Recognition of the RhaS regulator by a helical minibinder

The target was RhaS, the L-rhamnose operon regulatory protein from Bacillota: MQFGKGILPAKEYLSNGLFSIQNCYSEAESSFNQQLHFHDFYELSLIYEGSSRFLINGSSFVAAAGSLQLIRPSDYHRQMTDTGEYIRYYNLIFRQEVLSNVLLDALEEAVEPFCFQMQEKEMQKMTQLLLELKREQEEKEAFWEKMSADLIEKICILILRKSPKKRQAKEEEIPEAVRRSLVFVRQHYREKIRLSDAAQKAGLSESYFSSVFHACMGVTFSEYMLNYRLSLAKRMLEEGNISSKEVCAACGFFSYSYFLTAFRQKYDISPGTLARSCQSPIKKTYK

The starting design was a minibinder of 65 residues: DKVYLFMDYFYQSMDDEEAVQKALDVAKKLDKEEVEEVKKKVYDFYHGDFEDPNVKEIVDYLESR

The site comprised target helices and loops between Lys192 and Gln265; every residue named in that range belongs to the target, and every lower number to the binder. The binder's first helix ran from His214, past Leu195 and Ser222, to the loop carrying Phe254. Its second helix paired with the charges of Arg194 and Glu206, and its third lay against Leu226, Thr261, Ala262 and Gln265. All structures and outcomes here were computed, and none was measured.

Trial 1 made the substitution A19Q in the second helix, where Ala19 had no lasting contact with the target. The variant was predicted to bind more strongly and became the best design so far. Gln19 reached Arg194, while Gln12 gained hydrogen bonds to Ser222 and the Ile193 backbone, and the Phe45 backbone bonded to Gln265. The longer side chain probably helped to seat the binder.

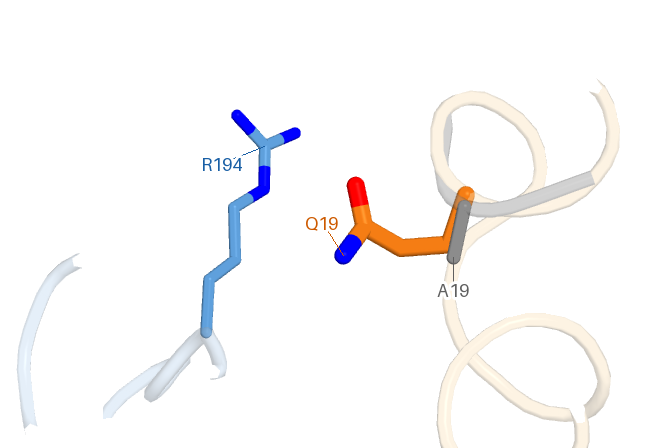
A19Q beside target Arg194, with the old side chain gray, the new one orange and the target blue. In every panel, a dashed line is a polar contact in that particular model; only those that persist from model to model count as bonds in the text.

Trial 2 combined Y11F and Q12S in the first helix. Tyr11 had rested on Ser222, Glu223 and Leu226, and Gln12 had bonded to Ser222 and the Ile193 and Leu195 backbones. The modelled binder held the target less firmly. Phe11 shifted to Tyr258, Ser12 made no stable contact, and Asp15 lost its bonds to the Phe254 loop. Serine was probably too short, although either substitution could have contributed.

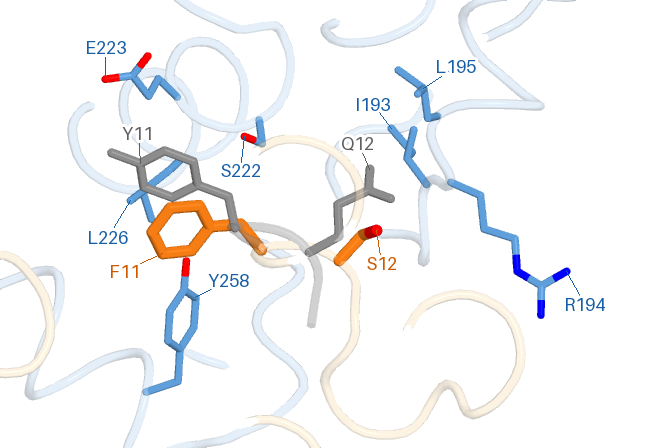
Y11F and Q12S with target Ile193, Leu195, Ser222 and Tyr258.

Trial 3 introduced L5V and E18D, shortening a leucine that touched Ser207 and a glutamate paired with Arg194. The predicted complex was weaker. The new residues kept those partners, but Lys22 lost its salt bridge to Glu206 and Phe45 its packing against Gln265, which suggested a subtle shift of the binder.

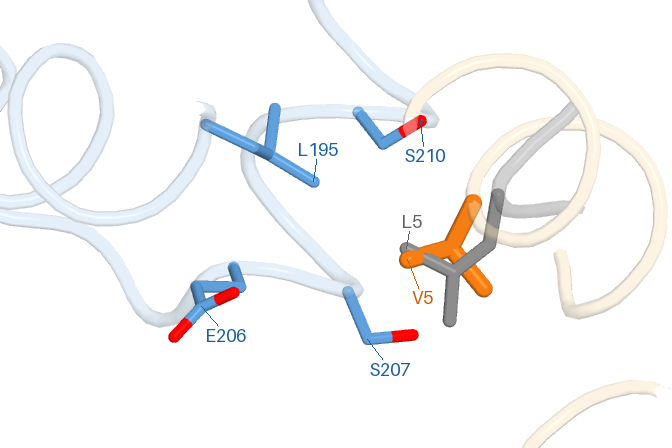
L5V with target Leu195, Glu206, Ser207 and Ser210.

Trial 4 paired L5I, beside Ser207, with D15F. Asp15 had touched Tyr258 and bonded to the backbone of Phe254 and Ser255. The variant was predicted to bind far less strongly. Ile5 added contacts with Leu195 and Ser210, but Phe15 merely leaned on Phe254, and Gln19 left Arg194. A phenyl ring cannot replace a carboxylate as a partner for backbone amides, which was the likelier source of the loss.

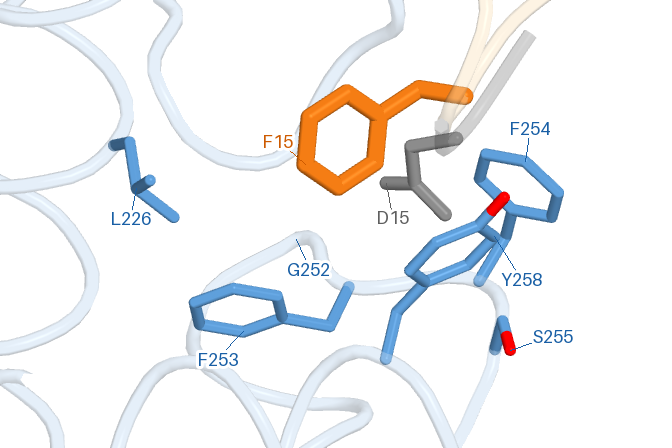
D15F with target Phe253, Phe254, Ser255 and Tyr258.

Trial 5 made D1H and Q12E. The terminal Asp1 had bonded to Ser211, and Gln12 to Ile193, Leu195 and Ser222. In the model, the binder held the target less firmly. His1 reached Ser211 through its backbone, while Glu12 kept the Leu195 bond but lost the others. Unlike glutamine, a charged glutamate side chain cannot donate hydrogen bonds, and this may have mattered.

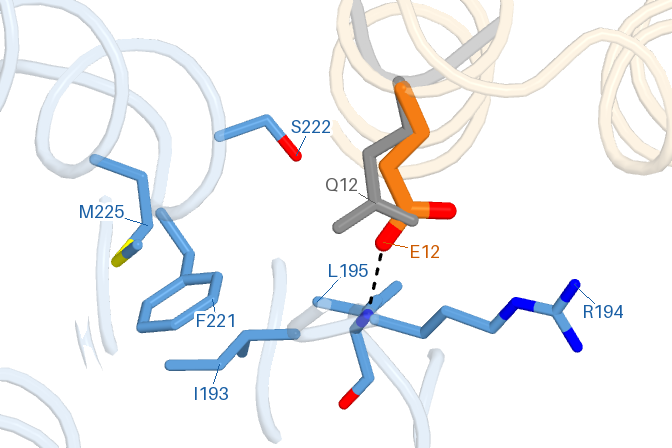
Q12E with target Ile193, Arg194, Leu195 and Ser222.

Trial 6 combined Y4T and D16L. Tyr4 had lain against His214 and Thr220, and Asp16, in the loop after the first helix, had formed salt bridges with Lys192 and Arg194. The computed complex was about as tight, and the pair was not kept. Thr4 still touched His214, and Leu16 touched Lys192. A new salt bridge from Glu18 to Lys192 may have offset those lost.

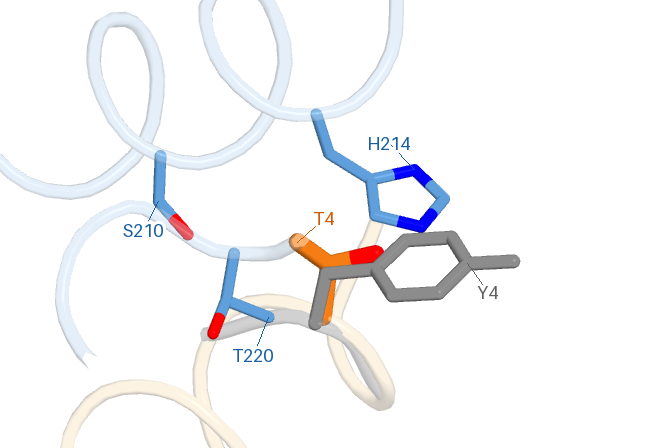
Y4T with target Ser210, His214 and Thr220.

Trial 7 introduced D8Y and Y11N. Asp8 had sat against Leu195 and Thr220, bonding to Ser210, Ser222 and the backbone of Phe221 and Ser222; Tyr11 had covered Ser222, Glu223 and Leu226. The variant was predicted to bind far less strongly and could not be placed reliably on the target. A bulky ring probably did not fit the polar niche of Asp8, though removing Tyr11 may have added to the damage.

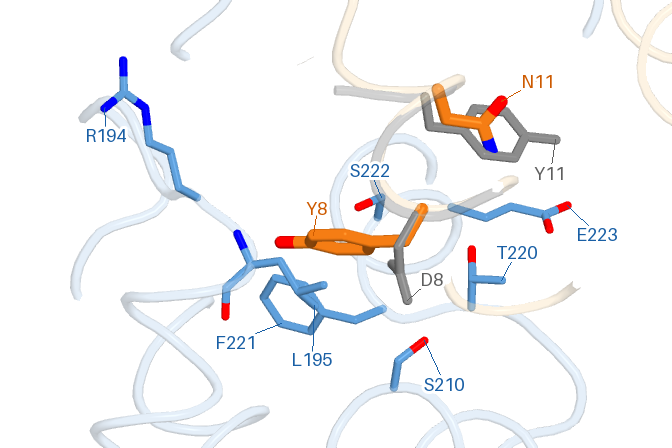
D8Y and Y11N laid onto the earlier design's pose, with target Ser210, Phe221, Ser222 and Glu223.

Trial 8 made E18Y and F45N. Glu18 had paired with Arg194, and Phe45, in the third helix, had rested on Leu226 and Gln265. The modelled binder held the target about as firmly, and the best design so far still carried only A19Q. Tyr18 grazed Arg194, and Asn45 retained just a backbone bond to Gln265. New contacts from Leu5 to Ser210 and His47 to Gln265 perhaps compensated.

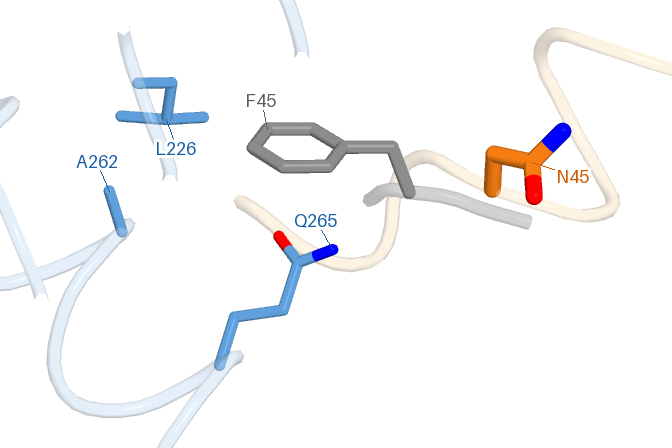
F45N with target Leu226, Ala262 and Gln265.

Trial 9 combined D15E, lengthening the acid at the Phe254 loop, with V20A, at a second-helix position without steady target contact. The predicted complex was tighter, and both substitutions were carried forward. Glu15 kept the loop's backbone bonds and added packing on Ser255, while Ala20 stayed off the interface. The Tyr11 backbone bonded to Tyr258 and Met14 reached Ser257, although Gln12 released Arg194 and Leu195. The longer acid plausibly fitted the loop better, but its effect was not isolated.

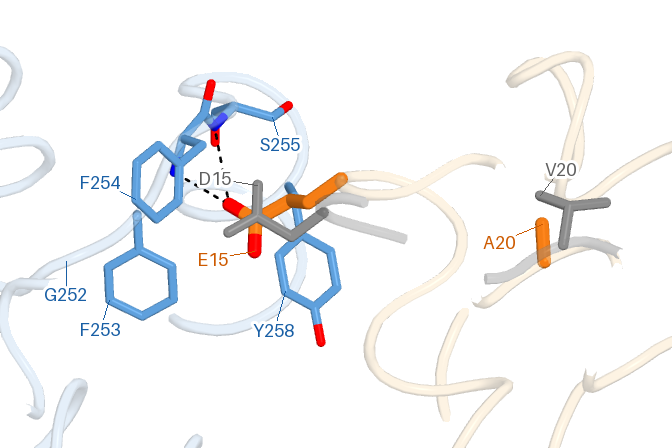
D15E and V20A, with target Phe253, Phe254, Ser255 and Tyr258.

Trial 10 introduced D1T and Q12I. By then Asp1 only brushed Ser211, while Gln12 still bonded to the Ile193 backbone. The variant was expected to bind less strongly. Thr1 remained peripheral, Ile12 scarcely reached Ile193 and Met225, and Asp8 lost its packing on Thr220. The likely cost was replacing a hydrogen-bonding amide with hydrocarbon.

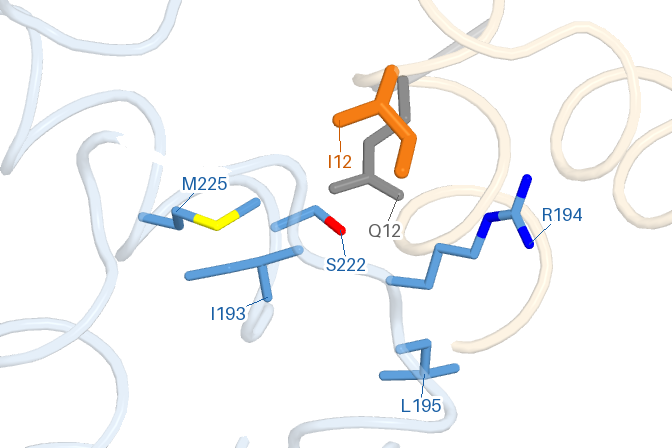
Q12I with target Ile193, Ser222 and Met225.

Trial 11 made H47Q alone, at a loop residue that skimmed Gln265. The binder was predicted to hold the target about as firmly, and His47 was retained. Gln47 made the same glancing contact, so this edge position apparently distinguished little between them.

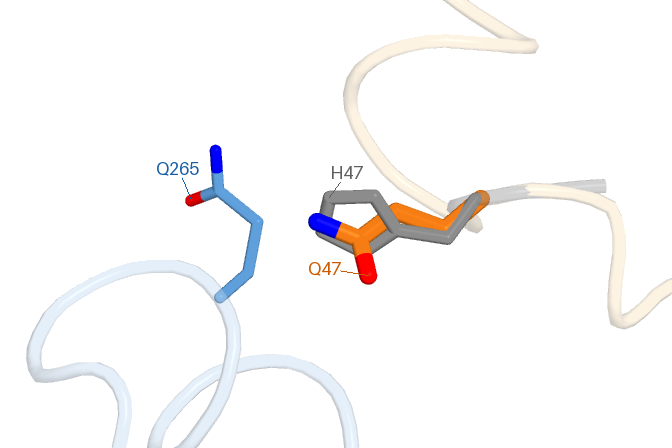
H47Q beside target Gln265.

Trial 12 made Y11F alone. Tyr11 had lain on Ser222 and Glu223, with its backbone bonded to Tyr258. The computed complex was weaker. Phe11 preserved these contacts, while Met14 left Ser257 and His47 gained a bond to Gln265. The hydroxyl therefore seemed useful, although the residue's own contacts did not explain why.

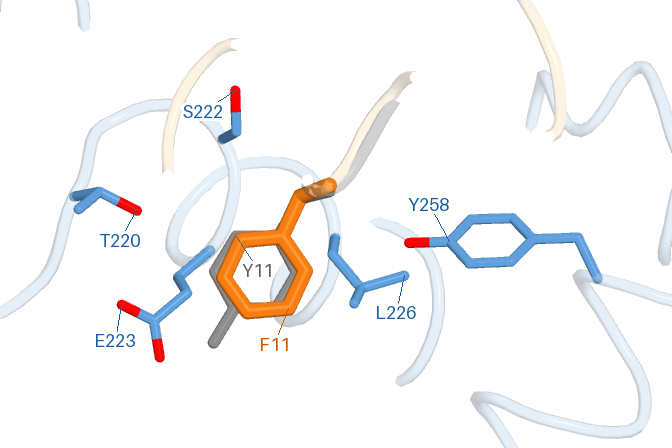
Y11F with target Ser222, Glu223 and Tyr258.

Trial 13 paired D16K with F45M. Asp16 had formed a salt bridge with Arg194, and Phe45 had nestled among Leu226, Tyr258, Ala262 and Gln265. Predicted binding was far weaker, and no dependable arrangement of the complex emerged. Since earlier variants had tolerated Leu16 and Asn45, a positive charge near Lys192 and Arg194 was the more plausible cause, though methionine could not be excluded.

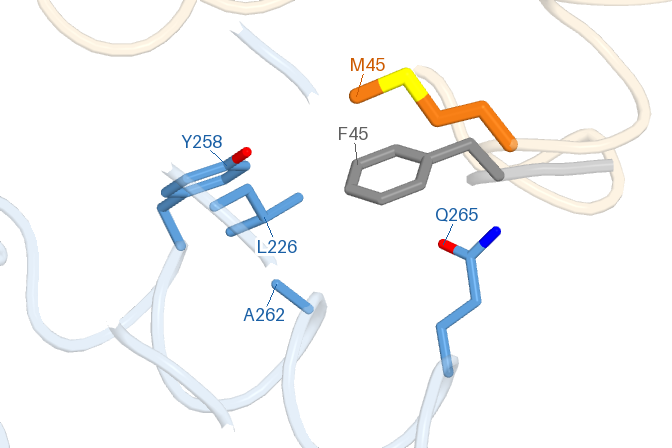
F45M with target Leu226, Tyr258, Ala262 and Gln265.

Trial 14 introduced Y4P and M14A toward opposite ends of the first helix. Tyr4 had touched His214 and Thr220, and Met14 had touched Ser257 and Tyr258. The modelled binder held the target more firmly and became the best design so far. Pro4 kept only His214 and Ala14 only Tyr258, so the contacts did not account for the gain. Proline often suits the first turn of a helix and alanine favors helix formation, so either might have steadied the fold.

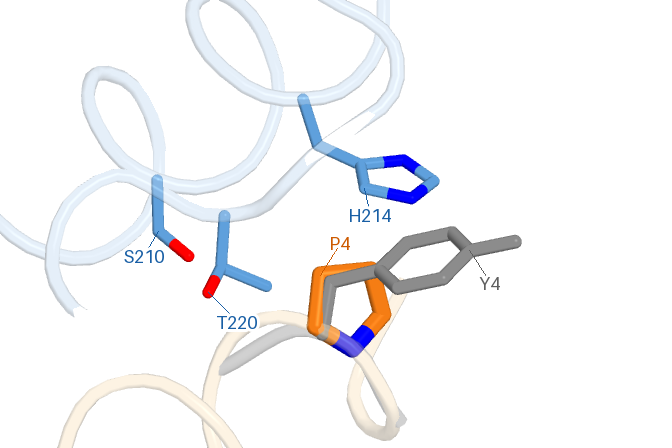
Y4P with target Ser210, His214 and Thr220.

Trial 15 combined Q12K and E18Y, replacing the amide bonded to Ile193 and the acid paired with Arg194. The predicted complex was weaker. Lys12 lay against Ser222 and Met225, close to the like charge of Arg229. Tyr18 touched Arg194 without a salt bridge, and Lys22 lost its pairing with Glu206. Because E18Y had been tolerated alongside F45N, repulsion and the lost bond at position 12 seemed the likelier causes.

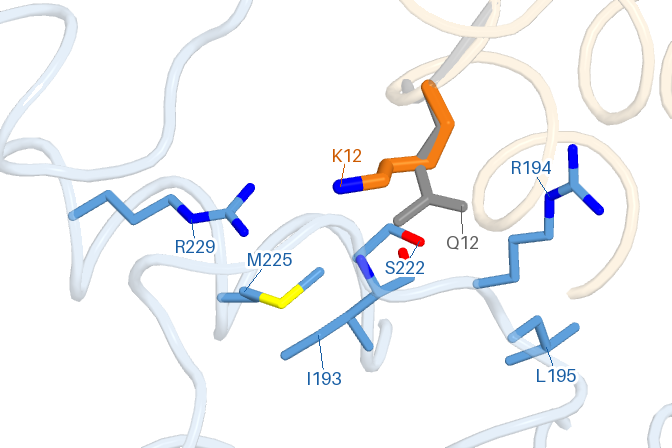
Q12K with target Ile193, Ser222, Met225 and Arg229.

Trial 16 made P4F and E15D. Pro4 had rested on His214, while Glu15 had bonded to the loop backbone and packed along Phe253, Phe254, Ser255 and Tyr258. The variant was predicted to bind less strongly. Phe4 reached both His214 and Thr220, but Asp15 only grazed the loop and Lys192. This supported a need for glutamate's reach, although losing proline may also have counted.

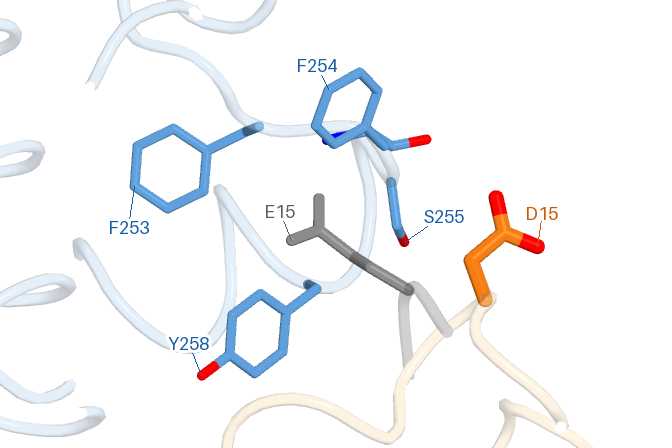
E15D with target Phe253, Phe254, Ser255 and Tyr258.

Trial 17 made D8T alone, at the aspartate bonded to Ser210, Phe221 and Ser222. In the model, the binder held the target far less firmly. Thr8 kept only its Leu195 contact and a bond from its own backbone to Ser222. Glu15 also lost its hold on the loop backbone, despite a new bond to the Ser255 side chain. The Asp8 carboxylate thus appeared to position the helix as well as to bind locally.

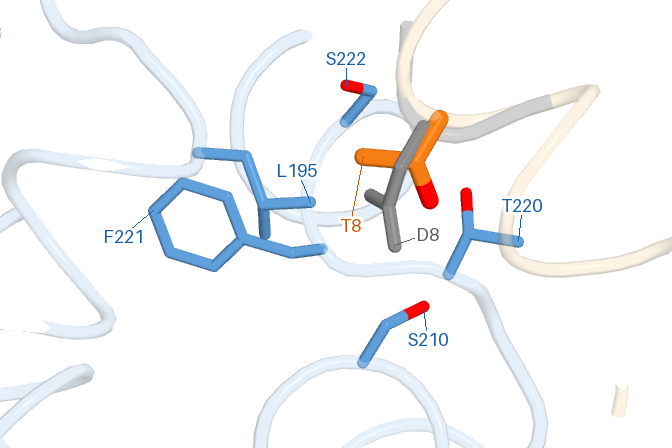
D8T with target Leu195, Ser210, Thr220, Phe221 and Ser222.

The best design overall came from trial 14 and carried Y4P, M14A, D15E, A19Q and V20A. It was predicted to bind far more strongly than the starting design, with a confidently modelled interface.

Its sequence was: DKVPLFMDYFYQSAEDEEQAQKALDVAKKLDKEEVEEVKKKVYDFYHGDFEDPNVKEIVDYLESR

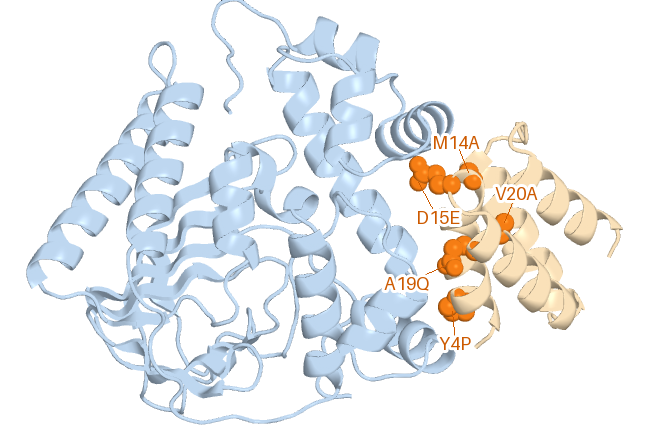
The final complex, with the target pale blue, the binder pale orange and side chains that differ from the start as orange spheres.

The predictions favored a first helix anchored by acids facing target backbone: aspartate at binder position 8, against Ser210, Phe221 and Ser222, and glutamate at 15, against Phe254 and Ser255. Between them they favored tyrosine at 11 and glutamine at 12, although position 12 was never varied alone. Glutamine at 19 added contact with Arg194, and proline at 4 with alanine at 14 was favored as a pair. Tyr9, Lys22 and Tyr46 contacted the target but went untested, while the acids at 16 and 18 and the ring at 45 were replaceable in some combinations. The clearest changes to avoid were removing the carboxylate at 8 or the hydroxyl at 11. Paired substitutions also argued against an aromatic ring at 15 and against lysine at 12 or 16, near the target's own positive charges.